A methionine sits amid the helical site studied here on FlgB, a rod protein of the bacterial flagellar basal body. The binder was an 89-residue minibinder that faced it with three strands and a helix. All structures and outcomes here were computed, and none came from an assay.

Target sequence: MASDMQIISYLEAGIKTESARQTAIASNIANLNTPGYKRVEVKFNEVLADKIGSDKDLESGDEGIELFSPMDTQPRDDGNDVSLDNEVGEMVENSLKHKTYTRILAMKYRQIDLATNFNK

Starting binder: SDDELEDFSLEYSASYRNENGDEVGSFQLAIEIEEDGTVTVRVTLTIKISPEQAERVKELVEERIRRHVRDNLLDDIRDLNISVRIERV

Folding the sequences together gives this model.
């Protein structure tokens, strides 16, 4: 079973990842009507996951987060490949995940604080 | 509990601008969770799209919200109200 410090580390990485994802989604929506625009997505060490595999690269979630253009949606006639329904759905999920992780993290810190202060 | 009541209201909004600084759209999200287990999710998207695309976006966003809430938030949801509004400009 994961320790509280392991859970906190996971939640902090998730918050950083969803914050970066929020920026990527905002850029895609801001460019919904920009001819030739290619949507951007966020991944963490995905290139390394296809190889010999290395989880050693980064201790910080910011440095392990990459922006890329997946080219996985059908472009429109102007070459723009943003699918608005996909981006809005991603934004709702991103907002929910970010707030959920932030709430759970706050609860975990509160639990640790109570344990160190001899709660009732 | 007080912590659950403080989490029952979430508001997020953003405006989107192109490279020329022109506003091309806006997004508003509100989530309310009531003590009786009623969850309300409201999404308003103001953006330039066709009426046909607006209909598709509304349906897909509602489905994504429902899936996310079912999978991640609460097993004890008594009622889930989803409102997605596309304001075309």
């Amino acid at each position: 079973m994961a320790s509280d410090m392991q859970i906190i580390s996971y939640l902090e990485a998730g918050i950083k990842t969803e914050s970066a994802r929020q920026t990527a989604i905002a850029s895609n929506i801001a460019n919904l009507n920009t001819p030739g625009y290619k949507r951007v997505e966020v991944k963490f060490n995905e290139v390394l996951a296809d190889k010999i595999g290395s989880d050693k690269d980064l201790e910080s979630g910011d440095e392990g987060i990459e922006l890329f253009s997946p080219m996985d949606t059908q472009p429109r006639d102007d070459g723009n490949d943003v699918s608005l329904d996909n981006e809005v759905g991603e934004m709702v999920e991103n907002s929910l995940k970010h707030k959920t992780y932030t709430r759970i993290l706050a609860m975990k810190y509160r639990q640790i604080d109570l344990a160190t202060n001899f709660n009732k | 509990s007080d912590d659950e009541l403080e989490d029952f209201s979430l508001e997020y909004s953003a405006s989107y601008r192109n490279e020329n600084g022109d506003e091309v759209g806006s997004f508003q999200l509100a989530i309310e969770i009531e003590e009786d287990g009623t969850v309300t999710v409201r999404v308003t998207l103001t953006i330039k799209i066709s009426p046909e695309q607006a209909e598709r976006v509304k349906e897909l966003v509602e489905e994504r919200i429902r899936r996310h809430v079912r999978d991640n938030l609460l097993d004890d949801i008594r009622d889930l109200n989803i409102s997605v509004r596309i304001e075309r400009v």

Each round's replacements were made in the binder and compared with the reference, the best design up to that point.

## Round 1: strand 1 and helix

For p.Ala14Ser + p.His68Tyr, the predicted call was enhanced binding, and the variant became the reference. Position 14 made no steady contact before or after. Tyr68, on the helix, kept histidine's packing against target Glu93 and Leu96 but not Lys97, so the contacts did not explain the gain.

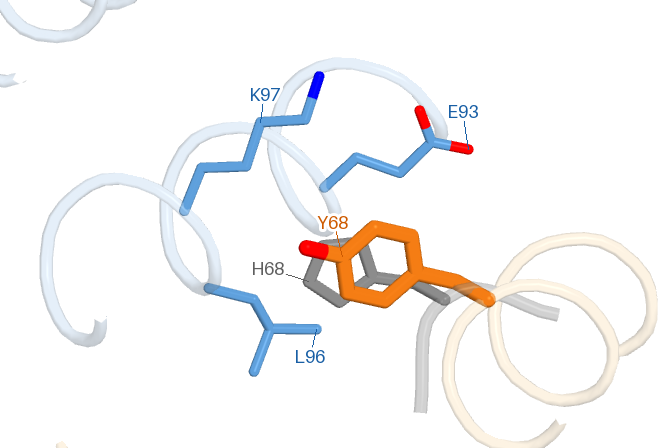
Close-up of p.His68Tyr with target Glu93, Leu96 and Lys97, with the old side chain gray, the new one orange and target residues blue. Here and below, any dashes link polar atoms that lie close in one sampled model; the text counts only contacts that most of the models share.

## Round 2: positions 8, 29 and 68

Binding-wise, p.Phe8Val + p.Leu29Val + p.Tyr68Met was predicted to be impaired. The shorter valines lost position 8's packing on target Arg103 and position 29's faint contact with target Val92 and Ser95. Met68 reached only target Leu96. Reduced packing was a plausible cause.

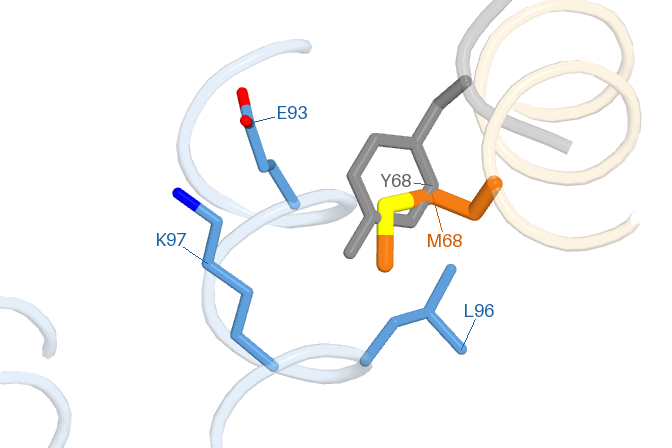
Close-up of p.Tyr68Met with target Glu93, Leu96 and Lys97.

## Round 3: early loop and strand 2

Predicted binding after p.Glu4Asp + p.Leu5Asp + p.Phe27Glu was weaker. Both loop positions lost touch with target Arg103, including a backbone hydrogen bond from position 4. Glu27 hydrogen-bonded to target Ser95 but gave up packing on Met91 and Val92, nonpolar partners that probably suited a ring better than a charge.

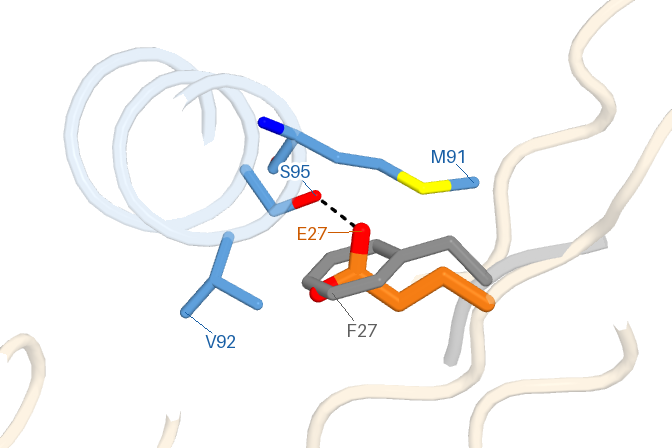
Close-up of p.Phe27Glu with target Met91, Val92 and Ser95, the old binder laid onto the new pose.

## Round 4: positions 31, 45 and 68

In the p.Ile31Val + p.Leu45Phe + p.Tyr68Trp variant, predicted recognition of the target was poorer. Val31 no longer reached target Leu96. Phe45, on strand 3, traded light contact with target Leu84 and Val88 for packing on Met91. Despite its larger ring, Trp68 kept target Leu96 but lost Glu93.

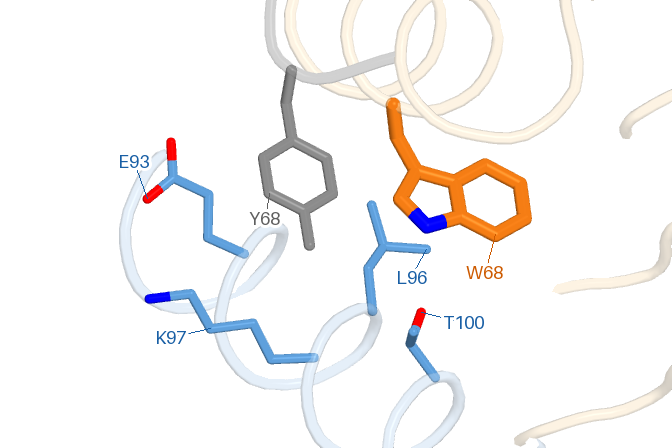
Close-up of p.Tyr68Trp with target Glu93, Leu96, Lys97 and Thr100.

## Round 5: positions 16 and 57

The predicted effect of p.Tyr16Phe + p.Val57Leu was improved target engagement, and both were carried forward. Without the hydroxyl, Phe16 added target Ile29 to its contacts with Ala26, Ala30 and Met91. The longer Leu57 extended from target Leu84 to Asp85 and Val88. The pose shifted, and binder Ile33 met target Arg103. Better nonpolar fit at either replaced position could have contributed.

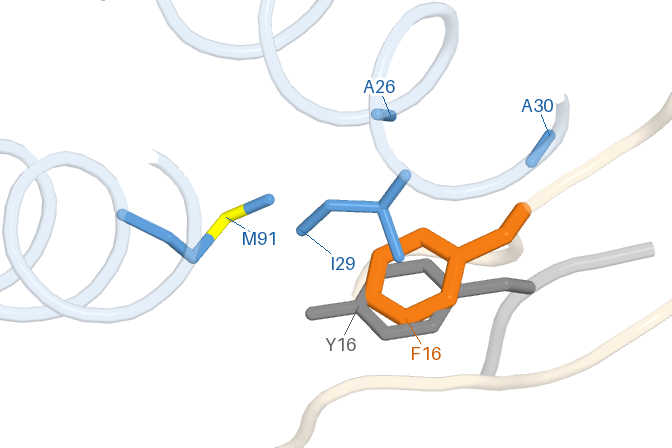
Close-up of p.Tyr16Phe with target Ala26, Ile29, Ala30 and Met91.

## Round 6: loops and helix

For p.Leu5Arg + p.Ile49Phe + p.Leu57Asn, the predicted call was greatly reduced binding, with no reliable placement of the binder. Leu5 had packed on target Arg110, Ile49 had grazed target Leu84, and Leu57 had covered target Leu84, Asp85 and Val88. Charge repulsion at 5 or polarity at 57 might have been responsible.

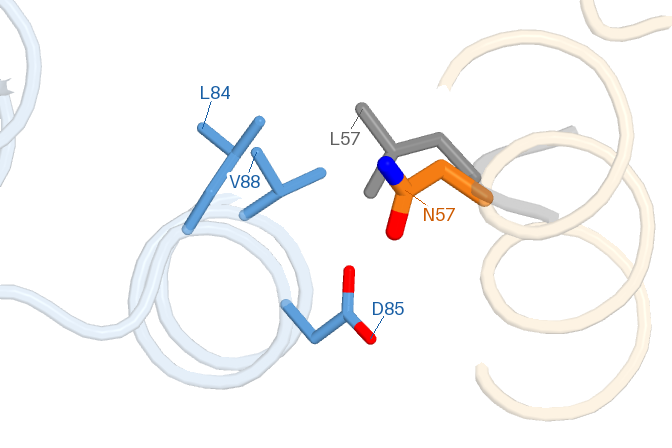
Close-up of p.Leu57Asn with target Leu84, Asp85 and Val88, the variant laid onto the earlier design's pose.

## Round 7: positions 16, 45 and 73

Binding-wise, p.Phe16Ala + p.Leu45Asn + p.Leu73His was predicted to be severely impaired. Ala16 retained only target Ala30, Asn45 lost target Val88, and position 73 stayed off the interface. The pose shifted, probably because nonpolar support had been removed.

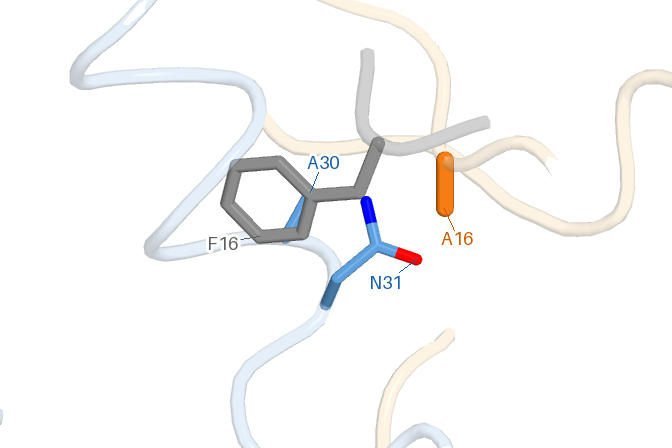
Close-up of p.Phe16Ala with target Ala30 and Asn31, the old binder laid onto the new pose.

## Round 8: positions 27 and 68

Predicted binding after p.Phe27Leu + p.Tyr68Phe was weaker. Leu27 only brushed target Met91, Val92 and Ser95, whereas phenylalanine had packed on the first two. Phe68 kept tyrosine's contacts with target Leu96 and Lys97, making position 27 the likelier cause.

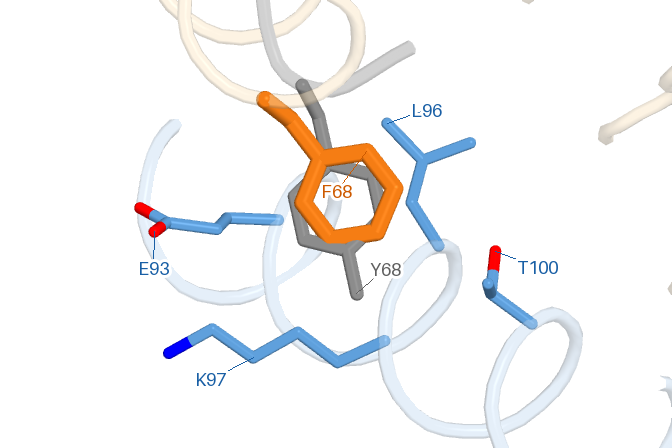
Close-up of p.Tyr68Phe with target Glu93, Leu96, Lys97 and Thr100.

## Round 9: positions 61 and 72

In the p.Val61Trp + p.Asn72His variant, predicted recognition was much poorer. Trp61 packed on target Val88 instead of Val92, while position 72 made no steady contact either way. Strand contacts around target Leu96 and Lys99 rearranged, suggesting that tryptophan was too bulky for this spot on the helix.

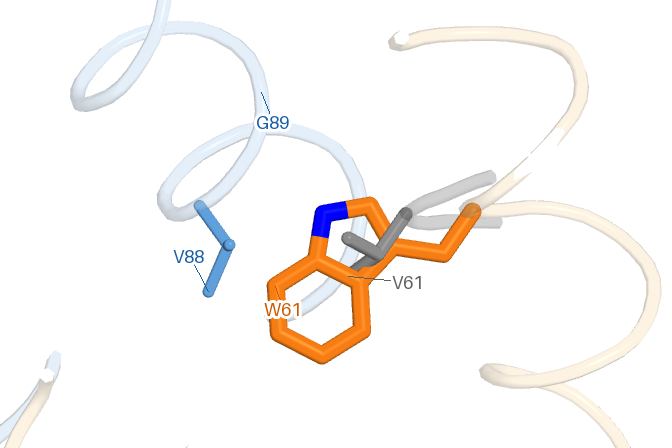
Close-up of p.Val61Trp with target Val88 and Gly89, the old binder laid onto the new pose.

## Round 10: positions 61 and 64

The predicted effect of p.Val61Met + p.Arg64Phe was sharply reduced engagement, and no dependable pose emerged. Val61 had packed on target Val92. Arg64 had hydrogen-bonded to the backbone of target Gly89 and formed a salt bridge with Glu93. Phenylalanine could do neither, though the longer Met61 may also have interfered.

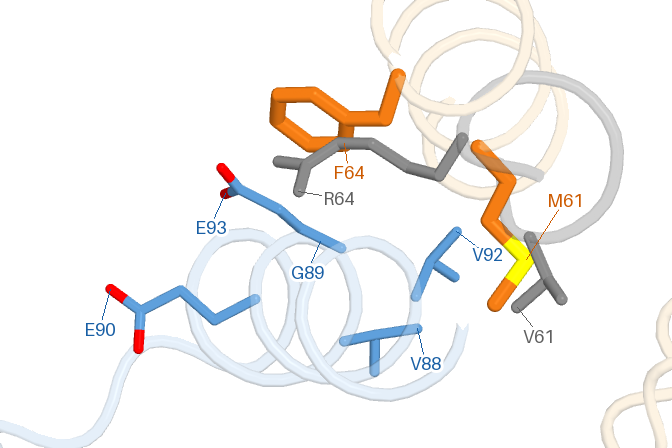
Close-up of p.Val61Met + p.Arg64Phe with target Val88, Gly89, Glu90, Val92 and Glu93.

## Round 11: positions 27, 37 and 68

For p.Phe27Asp + p.Gly37Ala + p.Tyr68Phe, the predicted call was greatly reduced binding. Asp27 kept target Met91 but lost Val92. Position 37 remained out of contact, and Phe68 added target Glu93 to its packing. As in round 3, a carboxylate seemed ill suited to position 27's nonpolar surroundings.

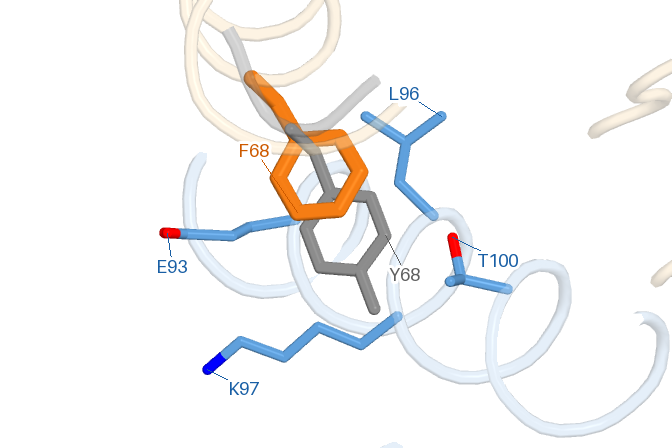
Close-up of p.Tyr68Phe with target Glu93, Leu96, Lys97 and Thr100.

## Round 12: positions 16, 57 and 68

Binding-wise, p.Phe16Tyr + p.Leu57Val + p.Tyr68His, which restored three starting residues, was predicted to be severely impaired. In a shifted pose, Tyr16 left target Ile29 and Ala30 for Gln22 and Ile25. Val57 lost target Asp85, and His68 lost target Lys97. This supported the earlier replacements as a group.

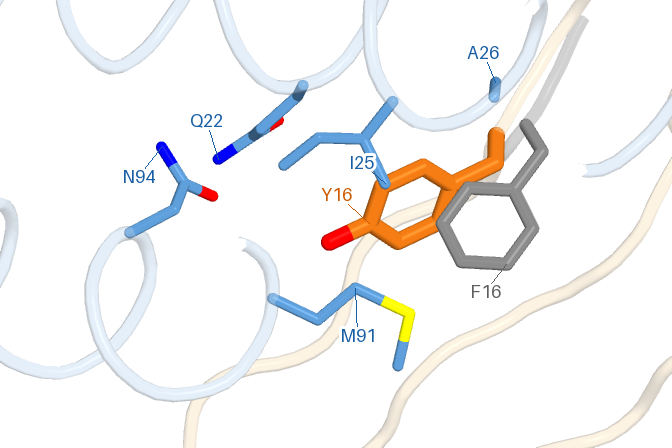
Close-up of p.Phe16Tyr with target Gln22, Ile25, Ala26, Met91 and Asn94, the old binder laid onto the new pose.

## Round 13: positions 12, 29 and 89

Predicted binding after p.Tyr12Gln + p.Leu29Gln + p.Val89Ile was stronger, and this became the reference. Gln12 hydrogen-bonded to target Gln22 and Lys99, where tyrosine had only packed. Gln29 kept leucine's contact with target Leu96, added packing on Ser95 and Lys99, and hydrogen-bonded to Ser95. Binder position 89 made no steady contact. Neutral amides apparently suited these polar partners.

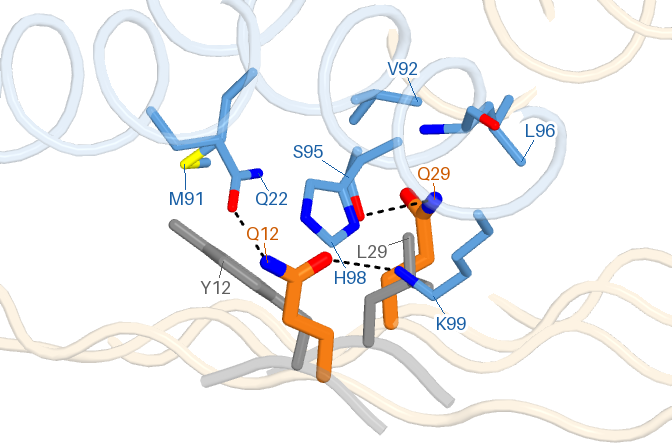
Close-up of p.Tyr12Gln + p.Leu29Gln with target Gln22, Val92, Ser95, Leu96 and Lys99.

## Round 14: strand 2 and helix

In the p.Val24Thr + p.Leu60Ile + p.Ile65Thr variant, predicted recognition was better, and all three were kept. Thr24 loosened its contact with target Ala30, Ile60 stayed on target Asp85, and Thr65 kept target Leu96 but lost Val92. The benefit may have been indirect: binder Gln29 gained hydrogen bonds to target Lys99 and the Val92 backbone, and binder Arg64 gained a salt bridge with target Glu90.

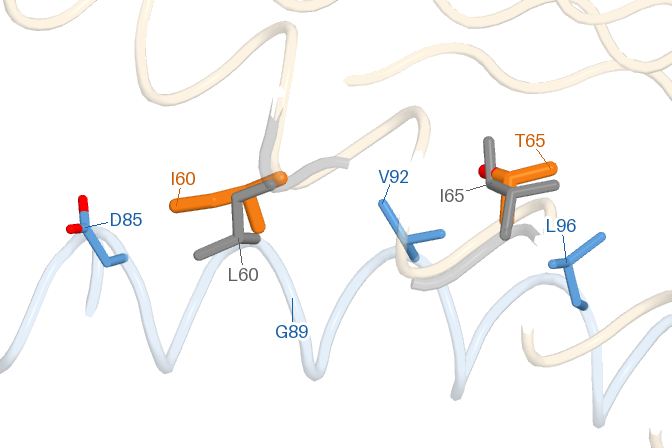
Close-up of p.Leu60Ile + p.Ile65Thr with target Asp85, Gly89, Val92 and Leu96.

## Round 15: strands 2 and 3

The predicted effect of p.Ile31Val + p.Ile47Leu was engagement comparable to the reference, which stayed in place. Val31 still packed on target Lys99, while Leu47 loosened on target Leu84 and grazed Ile29. These conservative replacements seemed tolerable, although binder Gln29 lost its hydrogen bond to the target backbone.

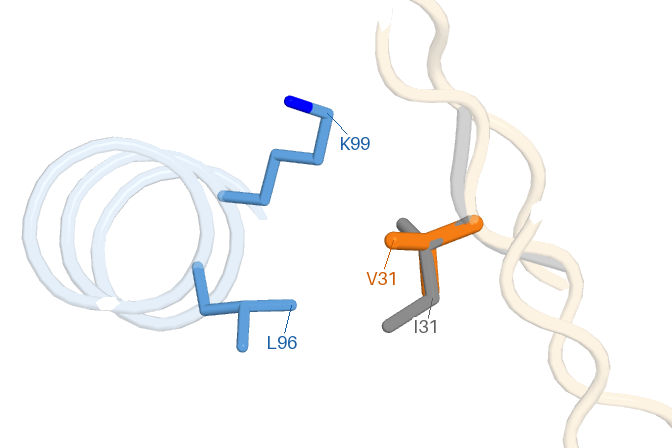
Close-up of p.Ile31Val with target Leu96 and Lys99.

## Round 16: positions 10, 16 and 29

For p.Leu10Phe + p.Phe16Tyr + p.Gln29Glu, the predicted call was greatly reduced binding. Phe10 lost target Thr102, and Tyr16 lost target Met91. Glu29 formed a salt bridge with target Lys99 but gave up Leu96 packing and the bond to the Val92 backbone, which a carboxylate cannot donate. The new charge pair apparently did not offset the combined losses.

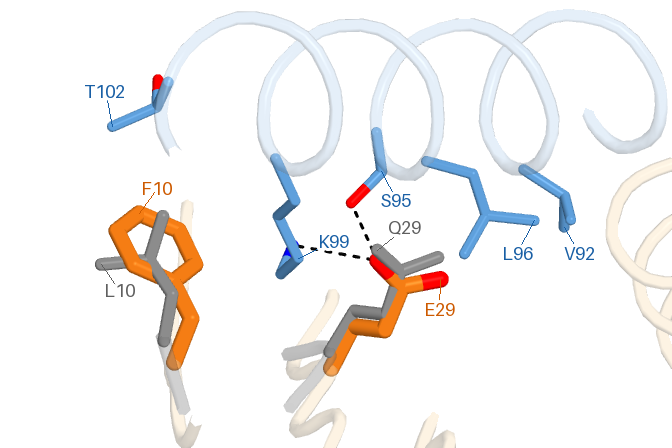
Close-up of p.Leu10Phe + p.Gln29Glu with target Val92, Ser95, Leu96, Lys99 and Thr102.

## Round 17: positions 24, 57 and 65

Binding-wise, p.Thr24Glu + p.Leu57Tyr + p.Thr65Phe was predicted to be severely impaired, with no trustworthy pose. Thr24 had grazed target Ala30, Leu57 had packed on target Leu84 and Val88, and Thr65 on target Leu96. The rings may have crowded the helix face, though the new charge could also have mattered.

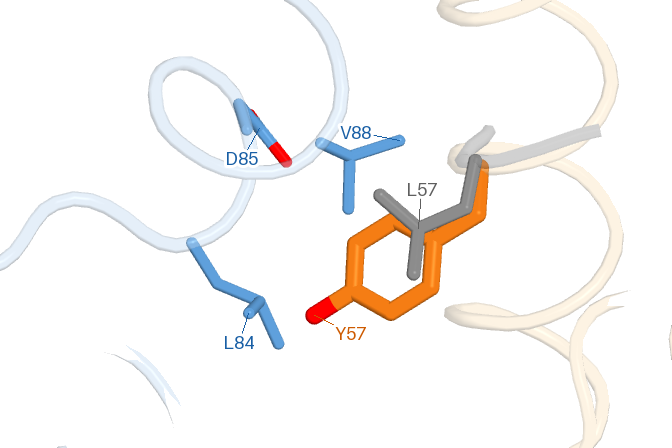
Close-up of p.Leu57Tyr with target Leu84, Asp85 and Val88.

## Round 18: positions 4 and 68

Predicted binding after p.Glu4Arg + p.Tyr68Phe was about the same, so the reference stood. Position 4 made no steady contact either way. Phe68 lost the hydrogen bond to target Thr100 but kept Leu96 and Lys97 and added Glu93, suggesting that the ring mattered more than its hydroxyl.

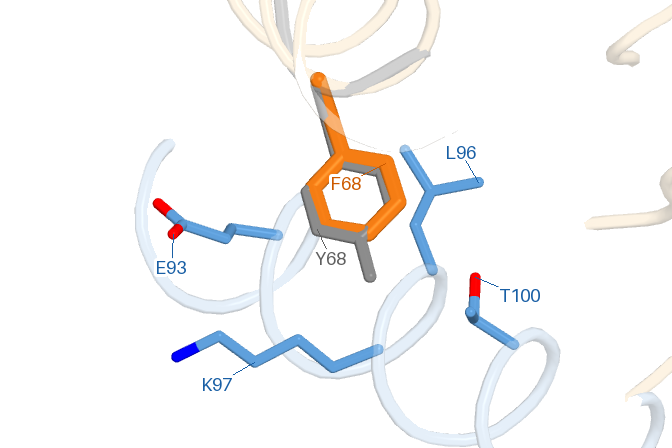
Close-up of p.Tyr68Phe with target Glu93, Leu96, Lys97 and Thr100.

## What the target wanted

The best design came from round 14 and carried the replacements of rounds 1, 5, 13 and 14. Its predicted binding was far better than the starting binder's, with a confidently modelled interface.

Final binder: SDDELEDFSLEQSSSFRNENGDETGSFQQAIEIEEDGTVTVRVTLTIKISPEQAERLKEIVEERTRRYVRDNLLDDIRDLNISVRIERI

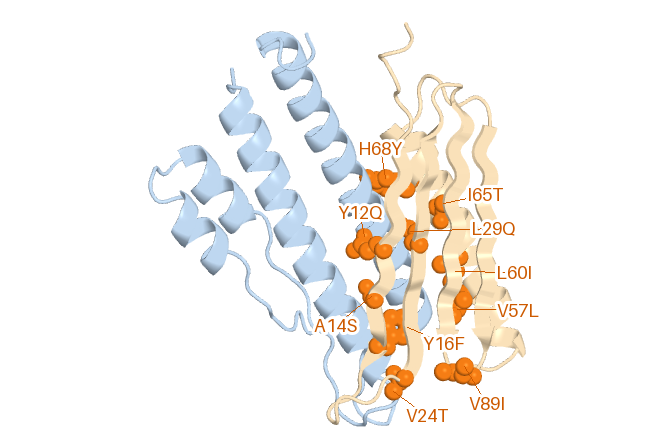
The whole final complex, with the target pale blue, the binder pale orange and side chains that differ from the start as orange spheres.

Because replacements came in groups, preferences at single positions were inferences. On the strands, the predictions favored phenylalanine at 16, against target Ala26, Ile29, Ala30 and Met91, and at 27, against target Met91 and Val92. They favored glutamine at 12 and 29, hydrogen-bonding to target Gln22, Ser95 and Lys99.

On the helix, they favored leucine at 57 against target Leu84 and Val88, compact side chains at 61 and 65 against target Val92 and Leu96, arginine at 64 facing target Glu90 and Glu93, and tyrosine or phenylalanine at 68 over target Leu96 and Lys97.

The predictions disfavored variants with acids at 27 or 29, smaller side chains at 16 or 27, a restored hydroxyl at 16, asparagine at 45 or 57, or rings at 57, 61, 64 or 65.